The target was adenylyl-sulfate kinase, an enzyme of sulfate assimilation. The site was a mostly helical surface, where the nonpolar Leu, Trp, Phe and Val side chains of a broad patch lay beside a short strand and several charged residues. The binder was a nanobody, with residues numbered sequentially along each chain and not by an antibody scheme. All structures and binding effects described here were computed, and none was measured at the bench.

Target sequence: MKPFVLWMTGLPCSGKTTIVKDLQRDIPNLAMLDGDELREWFSPKDFSKEARNEHNKRVAHLAKLLLKHGVSSVVSLVSPYMENRKTAREIVGASGQFAECYVKCSLAKCEERDVKGMYAKARKGEIKQFTGIDDPYEAPENADLTIDTEHEPPSESADKIRDFLRSKSLV

Starting nanobody: EVQLVESGGGLVQPGGSLRLSCAASGGTIRYSVIGWFRQAPGKEREFVAAILVVIGLTAYADSVKGRFTISADNSKNTAYLQMNSLKPEDTAVYYCAKGGSRRGGDWGQGTLVTVSS

In silico complex, binder last:
Amino acid sequence: MKPFVLWMTGLPCSGKTTIVKDLQRDIPNLAMLDGDELREWFSPKDFSKEARNEHNKRVAHLAKLLLKHGVSSVVSLVSPYMENRKTAREIVGASGQFAECYVKCSLAKCEERDVKGMYAKARKGEIKQFTGIDDPYEAPENADLTIDTEHEPPSESADKIRDFLRSKSLV
Amino acid sequence: EVQLVESGGGLVQPGGSLRLSCAASGGTIRYSVIGWFRQAPGKEREFVAAILVVIGLTAYADSVKGRFTISADNSKNTAYLQMNSLKPEDTAVYYCAKGGSRRGGDWGQGTLVTVSS
């Protein structure tokens, strides 16, 4: 079994974390690199564009290190800029083992979900440079896989990812 | 979901040592980032140390570098925080967390470390 990096990008509250938890139930030896968790531990309270760019690079380097140790990983990160995702792919450097997954969900739907209350706080100005509100999200044009979490349950989205990984002989 | 239970706290003199344990059940920690955090009375919870268990990659807060060592034992599904050269400023309740699992207030009881003459 060849190790892989699945780089999941999408708006906050697009369903990324729920899907990763589903994948972990039956894909063994899969590390989750949760961007919010890692930011809390390694990149405290600086949400500037520069800090987010450095965090994106840090996560890519962790994913590359895991690959070198034969460990597959899923990155759950907003990763809002096309340059972020391009840089991540370049850092990881293993083209047959890196896949970008666009978790597609409209801003309106993500904001309606707002399970952590983050959109509400951003609308009140309590959170600055929040992706989708006062910072842009640049949707991928050529992701290796696109899943539409707005119009399907999380289990269906996870199954599409499993099918994709099988089609690449990665699982 | 993975359950984490902290233990090993106690009263210790300045300069002393303690080893904290973070025992996991309901799932493996091998493919997780496990972190230690602490909270002194009246202060915000702060990061102490983290380990990406499968590859042993560690990170430490500047205030504990050289004194604290985080490690993990996969056969026991347990992470450890070895605390040496303890100072009164290390007095706090210590918590462990697995990636994302304790965000939003899911913190357990923690284990109290008191460093006092």

The starting design, which served as the first baseline, covered target Trp41 with Val33 of CDR1, Ala50 of CDR2 and the framework residues Phe37 and Phe47. CDR2 also reached target Phe42, Leu65, Leu66, His69 and Val71, while CDR3 faced target Glu37, Glu40 and Lys116.

Round 1 modeled Y31W in CDR1, where Tyr31 had hydrogen-bonded to target Asn29 and rested against Ala31 and Val71. The substitution appeared to impair predicted binding severely. No reliable docking arrangement emerged, so there were no new contacts to inspect. Tryptophan is aromatic too, but it is wider and lacks the hydroxyl, and it probably could not reproduce the tyrosine's fit.

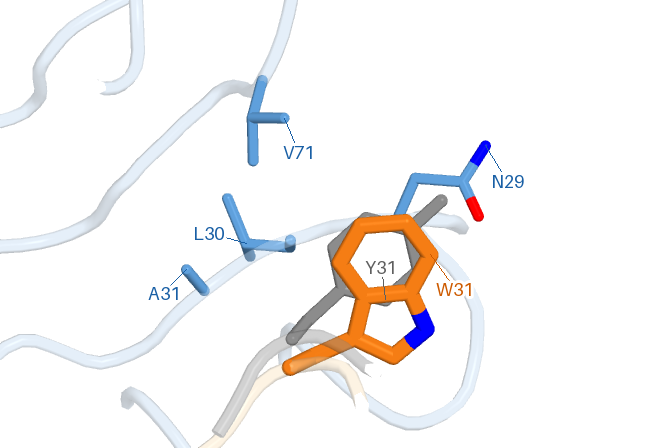
Y31W is shown near target Asn29, Leu30, Ala31 and Val71, with the old side chain gray, the new one orange and target residues blue. These views use one predicted model apiece and draw its polar contacts as dashes; the text goes by what most predictions agree on, which may be fewer bonds.

Round 2 introduced I34W at a CDR1 residue that only grazed target Trp41. With this substitution, the complex was predicted to be about as stable as before. Trp34 also just brushed Trp41, suggesting that the extra bulk added nothing to the interface. The baseline kept Ile34.

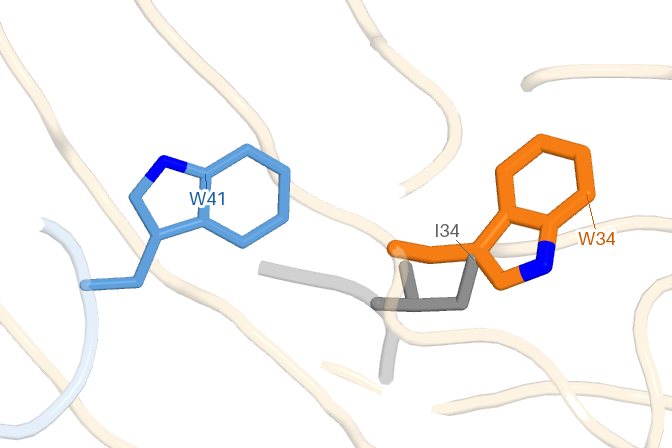
I34W is shown with target Trp41.

Round 3 combined I55Q/A59V/G99Y. In CDR2, Ile55 had lain against target Leu65 and His69, and Ala59 against Phe42, while Gly99 of CDR3 had skimmed Glu37 and Trp41. Swapping in all three was predicted to leave a much weaker binder. The complex could not be placed with confidence, and the set was dropped. A polar group on a nonpolar patch or crowding at either small residue might have been responsible, but these could not be separated.

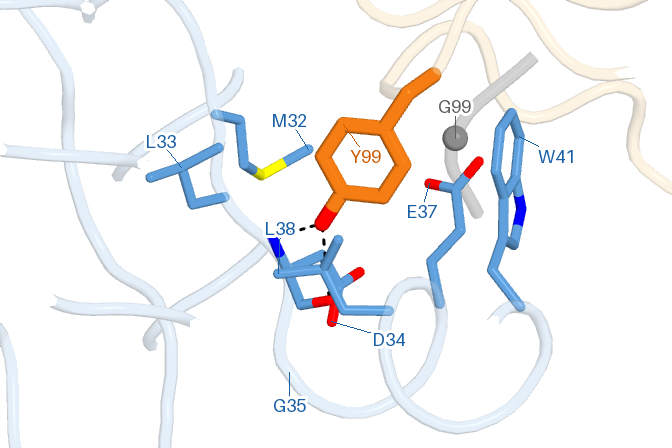
G99Y is shown beside target Met32 through Gly35, Glu37, Leu38 and Trp41.

Round 4 tried L57F in CDR2, where Leu57 had made only marginal contact with target Leu62. Predicted binding improved, and the variant became the baseline. Phe57 settled against Leu62, and binder Phe47 gained contact with target Phe42. The larger, flat ring probably filled nonpolar space that leucine had left open.

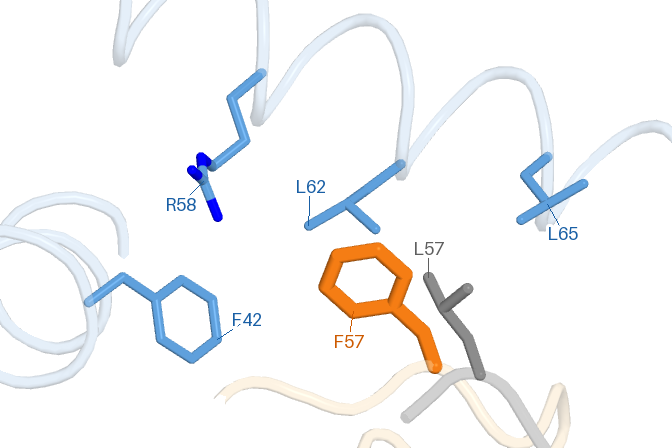
L57F is shown among target Phe42, Arg58, Leu62 and Leu65.

Round 5 modeled F57M, replacing the ring that lay against target Leu62. This appeared to impair predicted binding, so Phe57 stayed. Met57 touched both Leu62 and Phe42, but binder Phe47 lost its own contact with Phe42. Taken with the leucine result, this suggested that a rigid ring suited the spot better than a flexible aliphatic chain, even one that reached an additional residue.

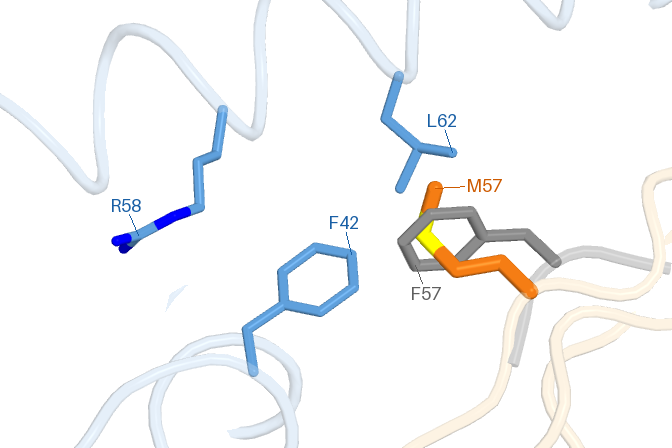
F57M is shown with target Phe42, Arg58 and Leu62.

Round 6 made Y31Q, removing the tyrosine that bonded to target Asn29 and leaned on Val71. The resulting complex was expected to be far less stable. It had no dependable structure, and Tyr31 was retained. Glutamine offered hydrogen bonding without a ring, whereas tryptophan had offered a ring of another shape, so the site seemed to need tyrosine's particular combination of shape and polarity.

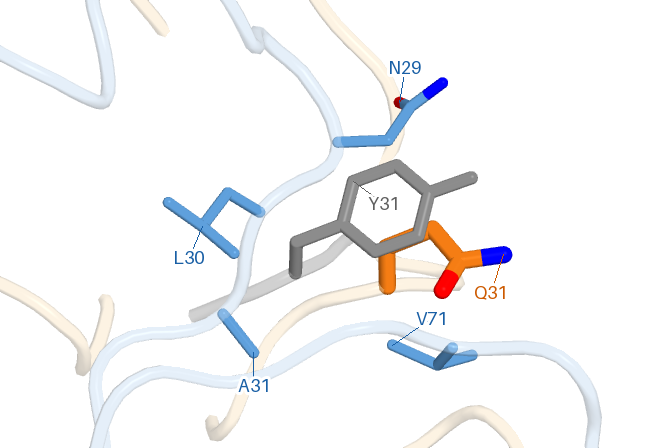
Y31Q is shown near target Asn29, Leu30, Ala31 and Val71.

Round 7 placed G100Y in CDR3, where Gly100 formed backbone hydrogen bonds with target Lys21 and Glu37. The swap was predicted to make the nanobody a weaker binder and was not kept. Tyr100 lay against Glu37, but the backbone bonds disappeared, as did the contact between binder Phe47 and target Phe42. The bulky ring may have pushed the loop away from its polar partners.

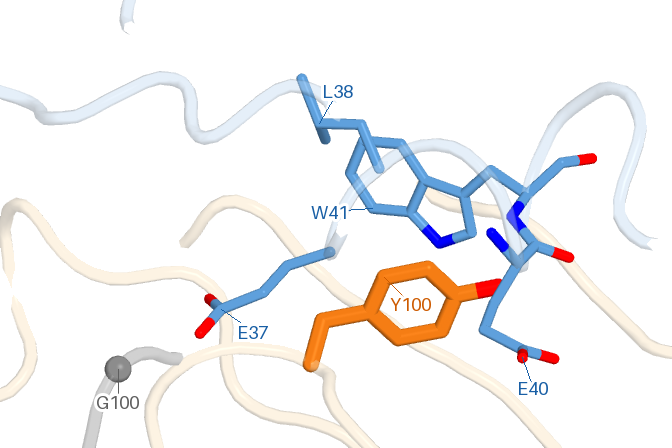
G100Y is shown with target Glu37, Leu38, Glu40 and Trp41, with the old binder laid onto the new pose.

Round 8 tested G35Y, at a CDR1 glycine that had scarcely reached target Trp41. Predicted binding held roughly steady, and the baseline was unchanged. Tyr35 made contact with Trp41, as did binder Phe57 and Ala59. However, binder Phe37 lost Trp41, and Phe47 and Ala59 lost target Phe42. The gains and losses probably offset each other.

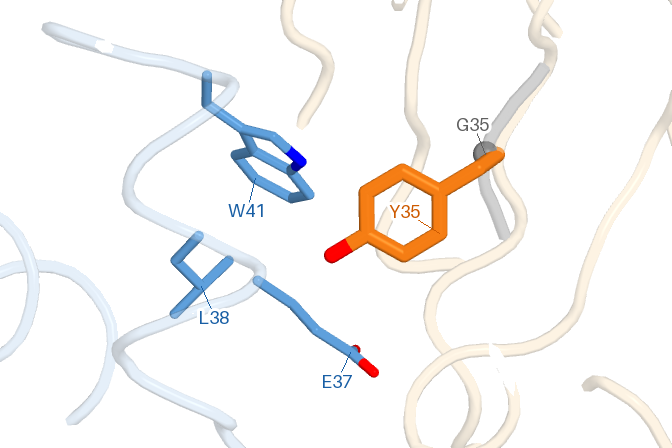
G35Y is shown beside target Glu37, Leu38 and Trp41.

Round 9 modeled A59P/G100D/R103T. Ala59 had touched target Phe42, the Gly100 backbone had bonded to Lys21 and Glu37, and Arg103 of CDR3 had sat near the similarly charged Lys116. The set appeared to impair predicted binding greatly and was discarded. Pro59 still met Phe42, and Asp100 kept the backbone bond to Glu37 while trading the one to Lys21 for a salt bridge. Thr103 merely brushed Lys21. These reasonable-looking contacts did not explain the loss, although proline or the removal of glycine could have strained the backbone.

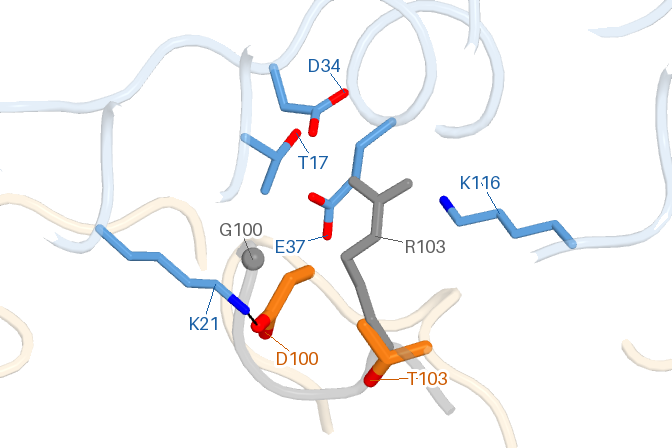
G100D/R103T is shown with target Thr17, Lys21, Asp34, Glu37 and Lys116.

Round 10 combined Y31W/L52D/G99S. Tyr31 had engaged target Asn29 and Val71, Leu52 of CDR2 had rested on Leu66, and Gly99 had been just within reach of Glu37 and Trp41. The complex was predicted to be much less stable with these substitutions, and they were set aside. No trustworthy binding mode was found. Y31W had produced a similar result alone, so little could be inferred about the other two.

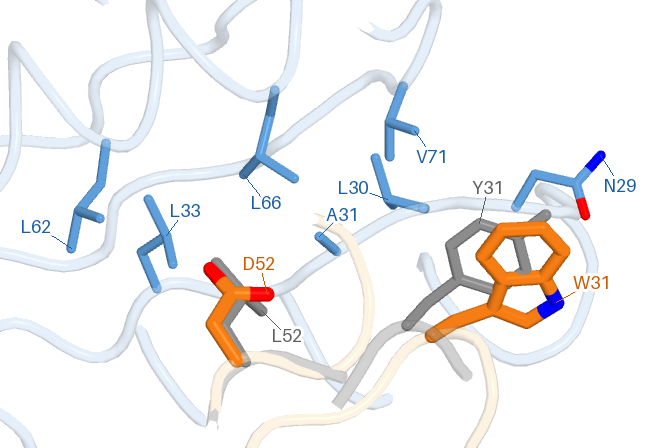
Y31W/L52D is shown near target Asn29, Ala31, Leu33, Leu62, Leu66 and Val71, with the variant laid onto the earlier design's pose.

Round 11 brought together L52D/A59W/G100W, at residues that had contacted target Leu66, Phe42 and the Lys21 and Glu37 pair, respectively. Swapping them in was expected to give a far weaker binder. The nanobody's position became uncertain, and the baseline stood. Burying a carboxylate against leucine is usually costly, and tryptophans could have crowded the two small positions, but no single cause was isolated.

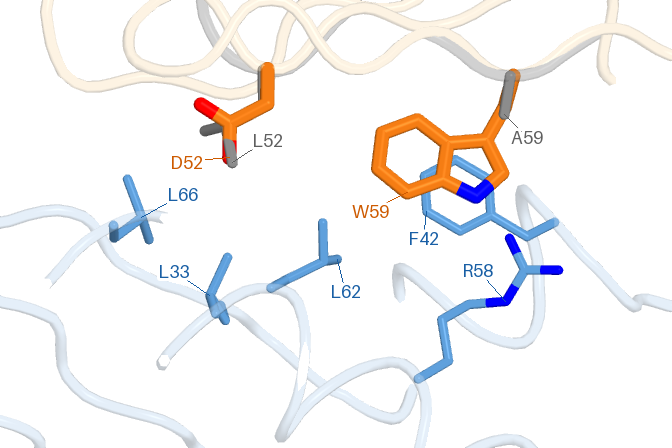
A59W/L52D is shown near target Leu33, Phe42, Arg58, Leu62 and Leu66, with the variant laid onto the earlier design's pose.

Round 12 made I55N, where Ile55 had nestled against target Leu65, Leu66 and His69. Predicted binding weakened sharply, so Ile55 stayed. The variant yielded no convincing complex. An amide would shed water there with little to bond to in return, which probably explained the result and may also have applied to Gln55 in round 3.

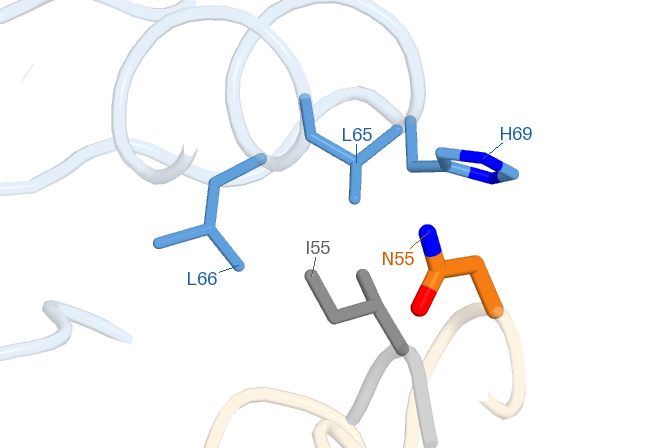
I55N is shown with target Leu65, Leu66 and His69.

Round 13 modeled G99Q, at the CDR3 glycine that had lightly touched target Glu37 and Trp41. It appeared to enhance predicted binding greatly and gave a new baseline. Gln99 hydrogen-bonded to target Glu37 and the backbone of Asp34, and fitted against Asp34, Leu38 and Trp41. Binder Glu44 also gained a salt bridge to target Lys45, while binder Ala50 lost contact with Trp41. Glutamine seemed long and slim enough to fill a vacant space while satisfying the polar groups lining it.

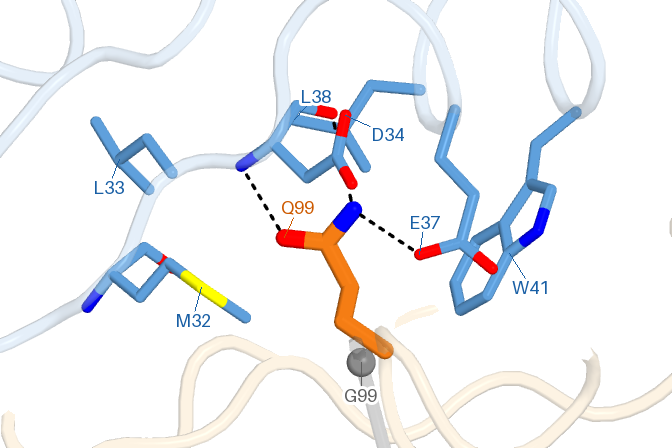
G99Q is shown among target Met32, Leu33, Asp34, Glu37, Leu38 and Trp41.

Round 14 introduced I34N/G35K/R103Y. Ile34 and Gly35 had been at the fringe of target Trp41, and Arg103 now formed a salt bridge with Asp34 while remaining near Lys116. The complex was computed to be far less stable, and the set was rejected. Lys35 formed a salt bridge with target Glu37, but neither Asn34 nor Tyr103 held a lasting contact. The nanobody shifted, bringing its Ala50 onto Trp41 and its Phe57 onto Trp41 and Phe42, but breaking the contacts of Phe37 with Trp41, Phe47 with Phe42 and Glu44 with Lys45. The new ion pair apparently could not offset this weakening of the framework's grip.

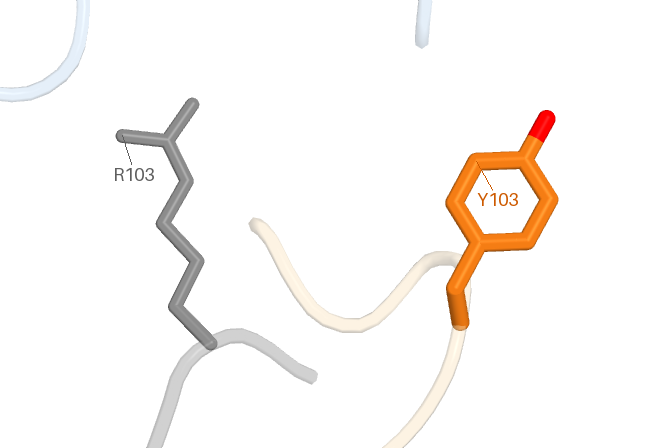
R103Y is shown with the old binder laid onto the new pose and no target residue close enough to draw.

Round 15 changed CDR3 with S101G/R103G/G105P. Ser101 and Gly105 had lacked stable target contacts, and Arg103 had lain between attraction to target Asp34 and repulsion from Lys116. The swap was predicted to leave a stronger binder, which became the baseline. Pro105 rested against target Glu37 and Trp41, Gly101 and Gly103 grazed Lys21 and Lys116, respectively, and binder Ala50 regained Trp41. The Arg103 and Glu44 salt bridges were lost, along with the Gly100 bond to target Glu37 and a contact between Phe57 and target Leu65. Proline packing, a stiffer loop and relief of charge repulsion may each have helped, but their shares were unknown.

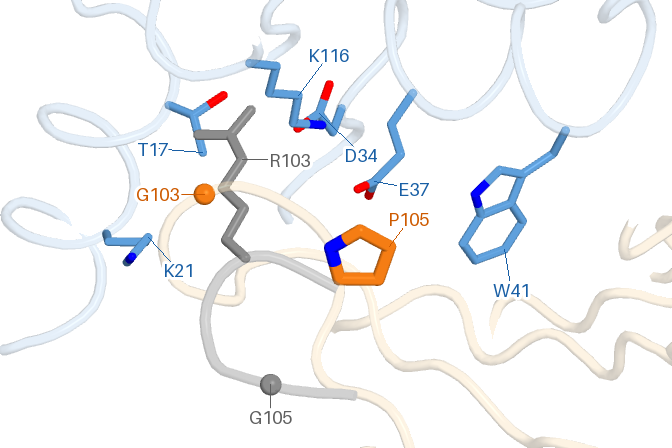
R103G/G105P is shown with target Thr17, Lys21, Asp34, Glu37, Trp41 and Lys116.

Round 16 tested G35Y/Q99Y/R102D. Gly35 had bordered target Trp41, Gln99 had bonded to Asp34 and Glu37 while touching Leu38 and Trp41, and Arg102 of CDR3 had sat near the positive Lys21. Predicted binding weakened drastically, and the baseline was kept. No credible arrangement of the complex emerged. G35Y had been neutral on an earlier baseline, so loss of the Gln99 bonds or crowding between the two tyrosines was plausible, though Asp102 could not be excluded.

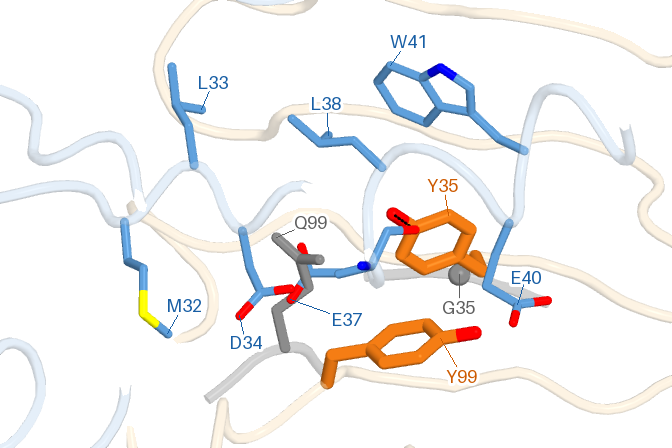
Q99Y/G35Y is shown with target Met32, Leu33, Asp34, Glu37, Leu38, Glu40 and Trp41.

The best design overall came from round 15 and carried L57F/G99Q/S101G/R103G/G105P. It was predicted to bind far better than the start, with a confidently modeled interface.

Final nanobody: EVQLVESGGGLVQPGGSLRLSCAASGGTIRYSVIGWFRQAPGKEREFVAAILVVIGFTAYADSVKGRFTISADNSKNTAYLQMNSLKPEDTAVYYCAKQGGRGGPDWGQGTLVTVSS

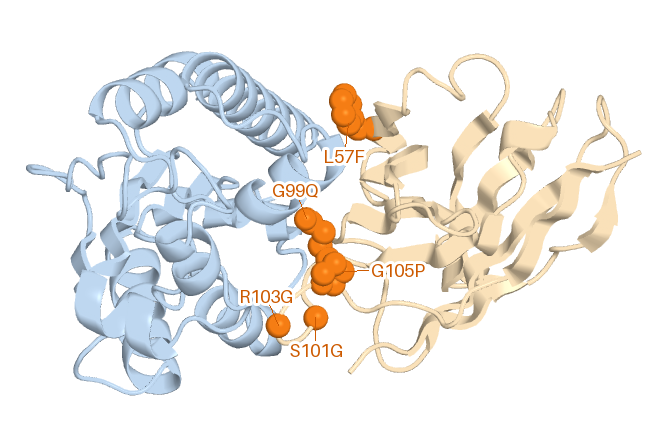
The whole final complex is shown with the target pale blue, the binder pale orange and the side chains that differ from the start as orange spheres.

The predictions favored a binder that surrounded target Trp41 with Val33, Phe37, Phe47, Ala50, Ala97, Gln99 and Pro105, and covered Phe42 with Phe47 and Ala59. They favored tyrosine at binder position 31, against target Asn29 and Val71, and nonpolar CDR2 side chains: Leu52, Val54 and Ile55 across the patch formed by Leu62, Leu65, Leu66, His69 and Val71, and a phenylalanine ring at 57 against Leu62. The clearest gain came from glutamine at 99, bonding to target Asp34 and Glu37. Glycine remained the preferred residue at 100, while glycines at 101 and 103 and proline at 105 were supported only as a group.

The predictions argued against replacing Tyr31 with tryptophan or glutamine, putting an amide at 55, or adding bulk at 100. Aspartate at 52, tyrosine at 99 and larger residues at 59 were suspect but were seen only in combinations. Large aromatics at 34 or 35 brought no net benefit, and a new salt bridge was no guarantee of better predicted binding, particularly when contacts with target Trp41 and Phe42 were disturbed.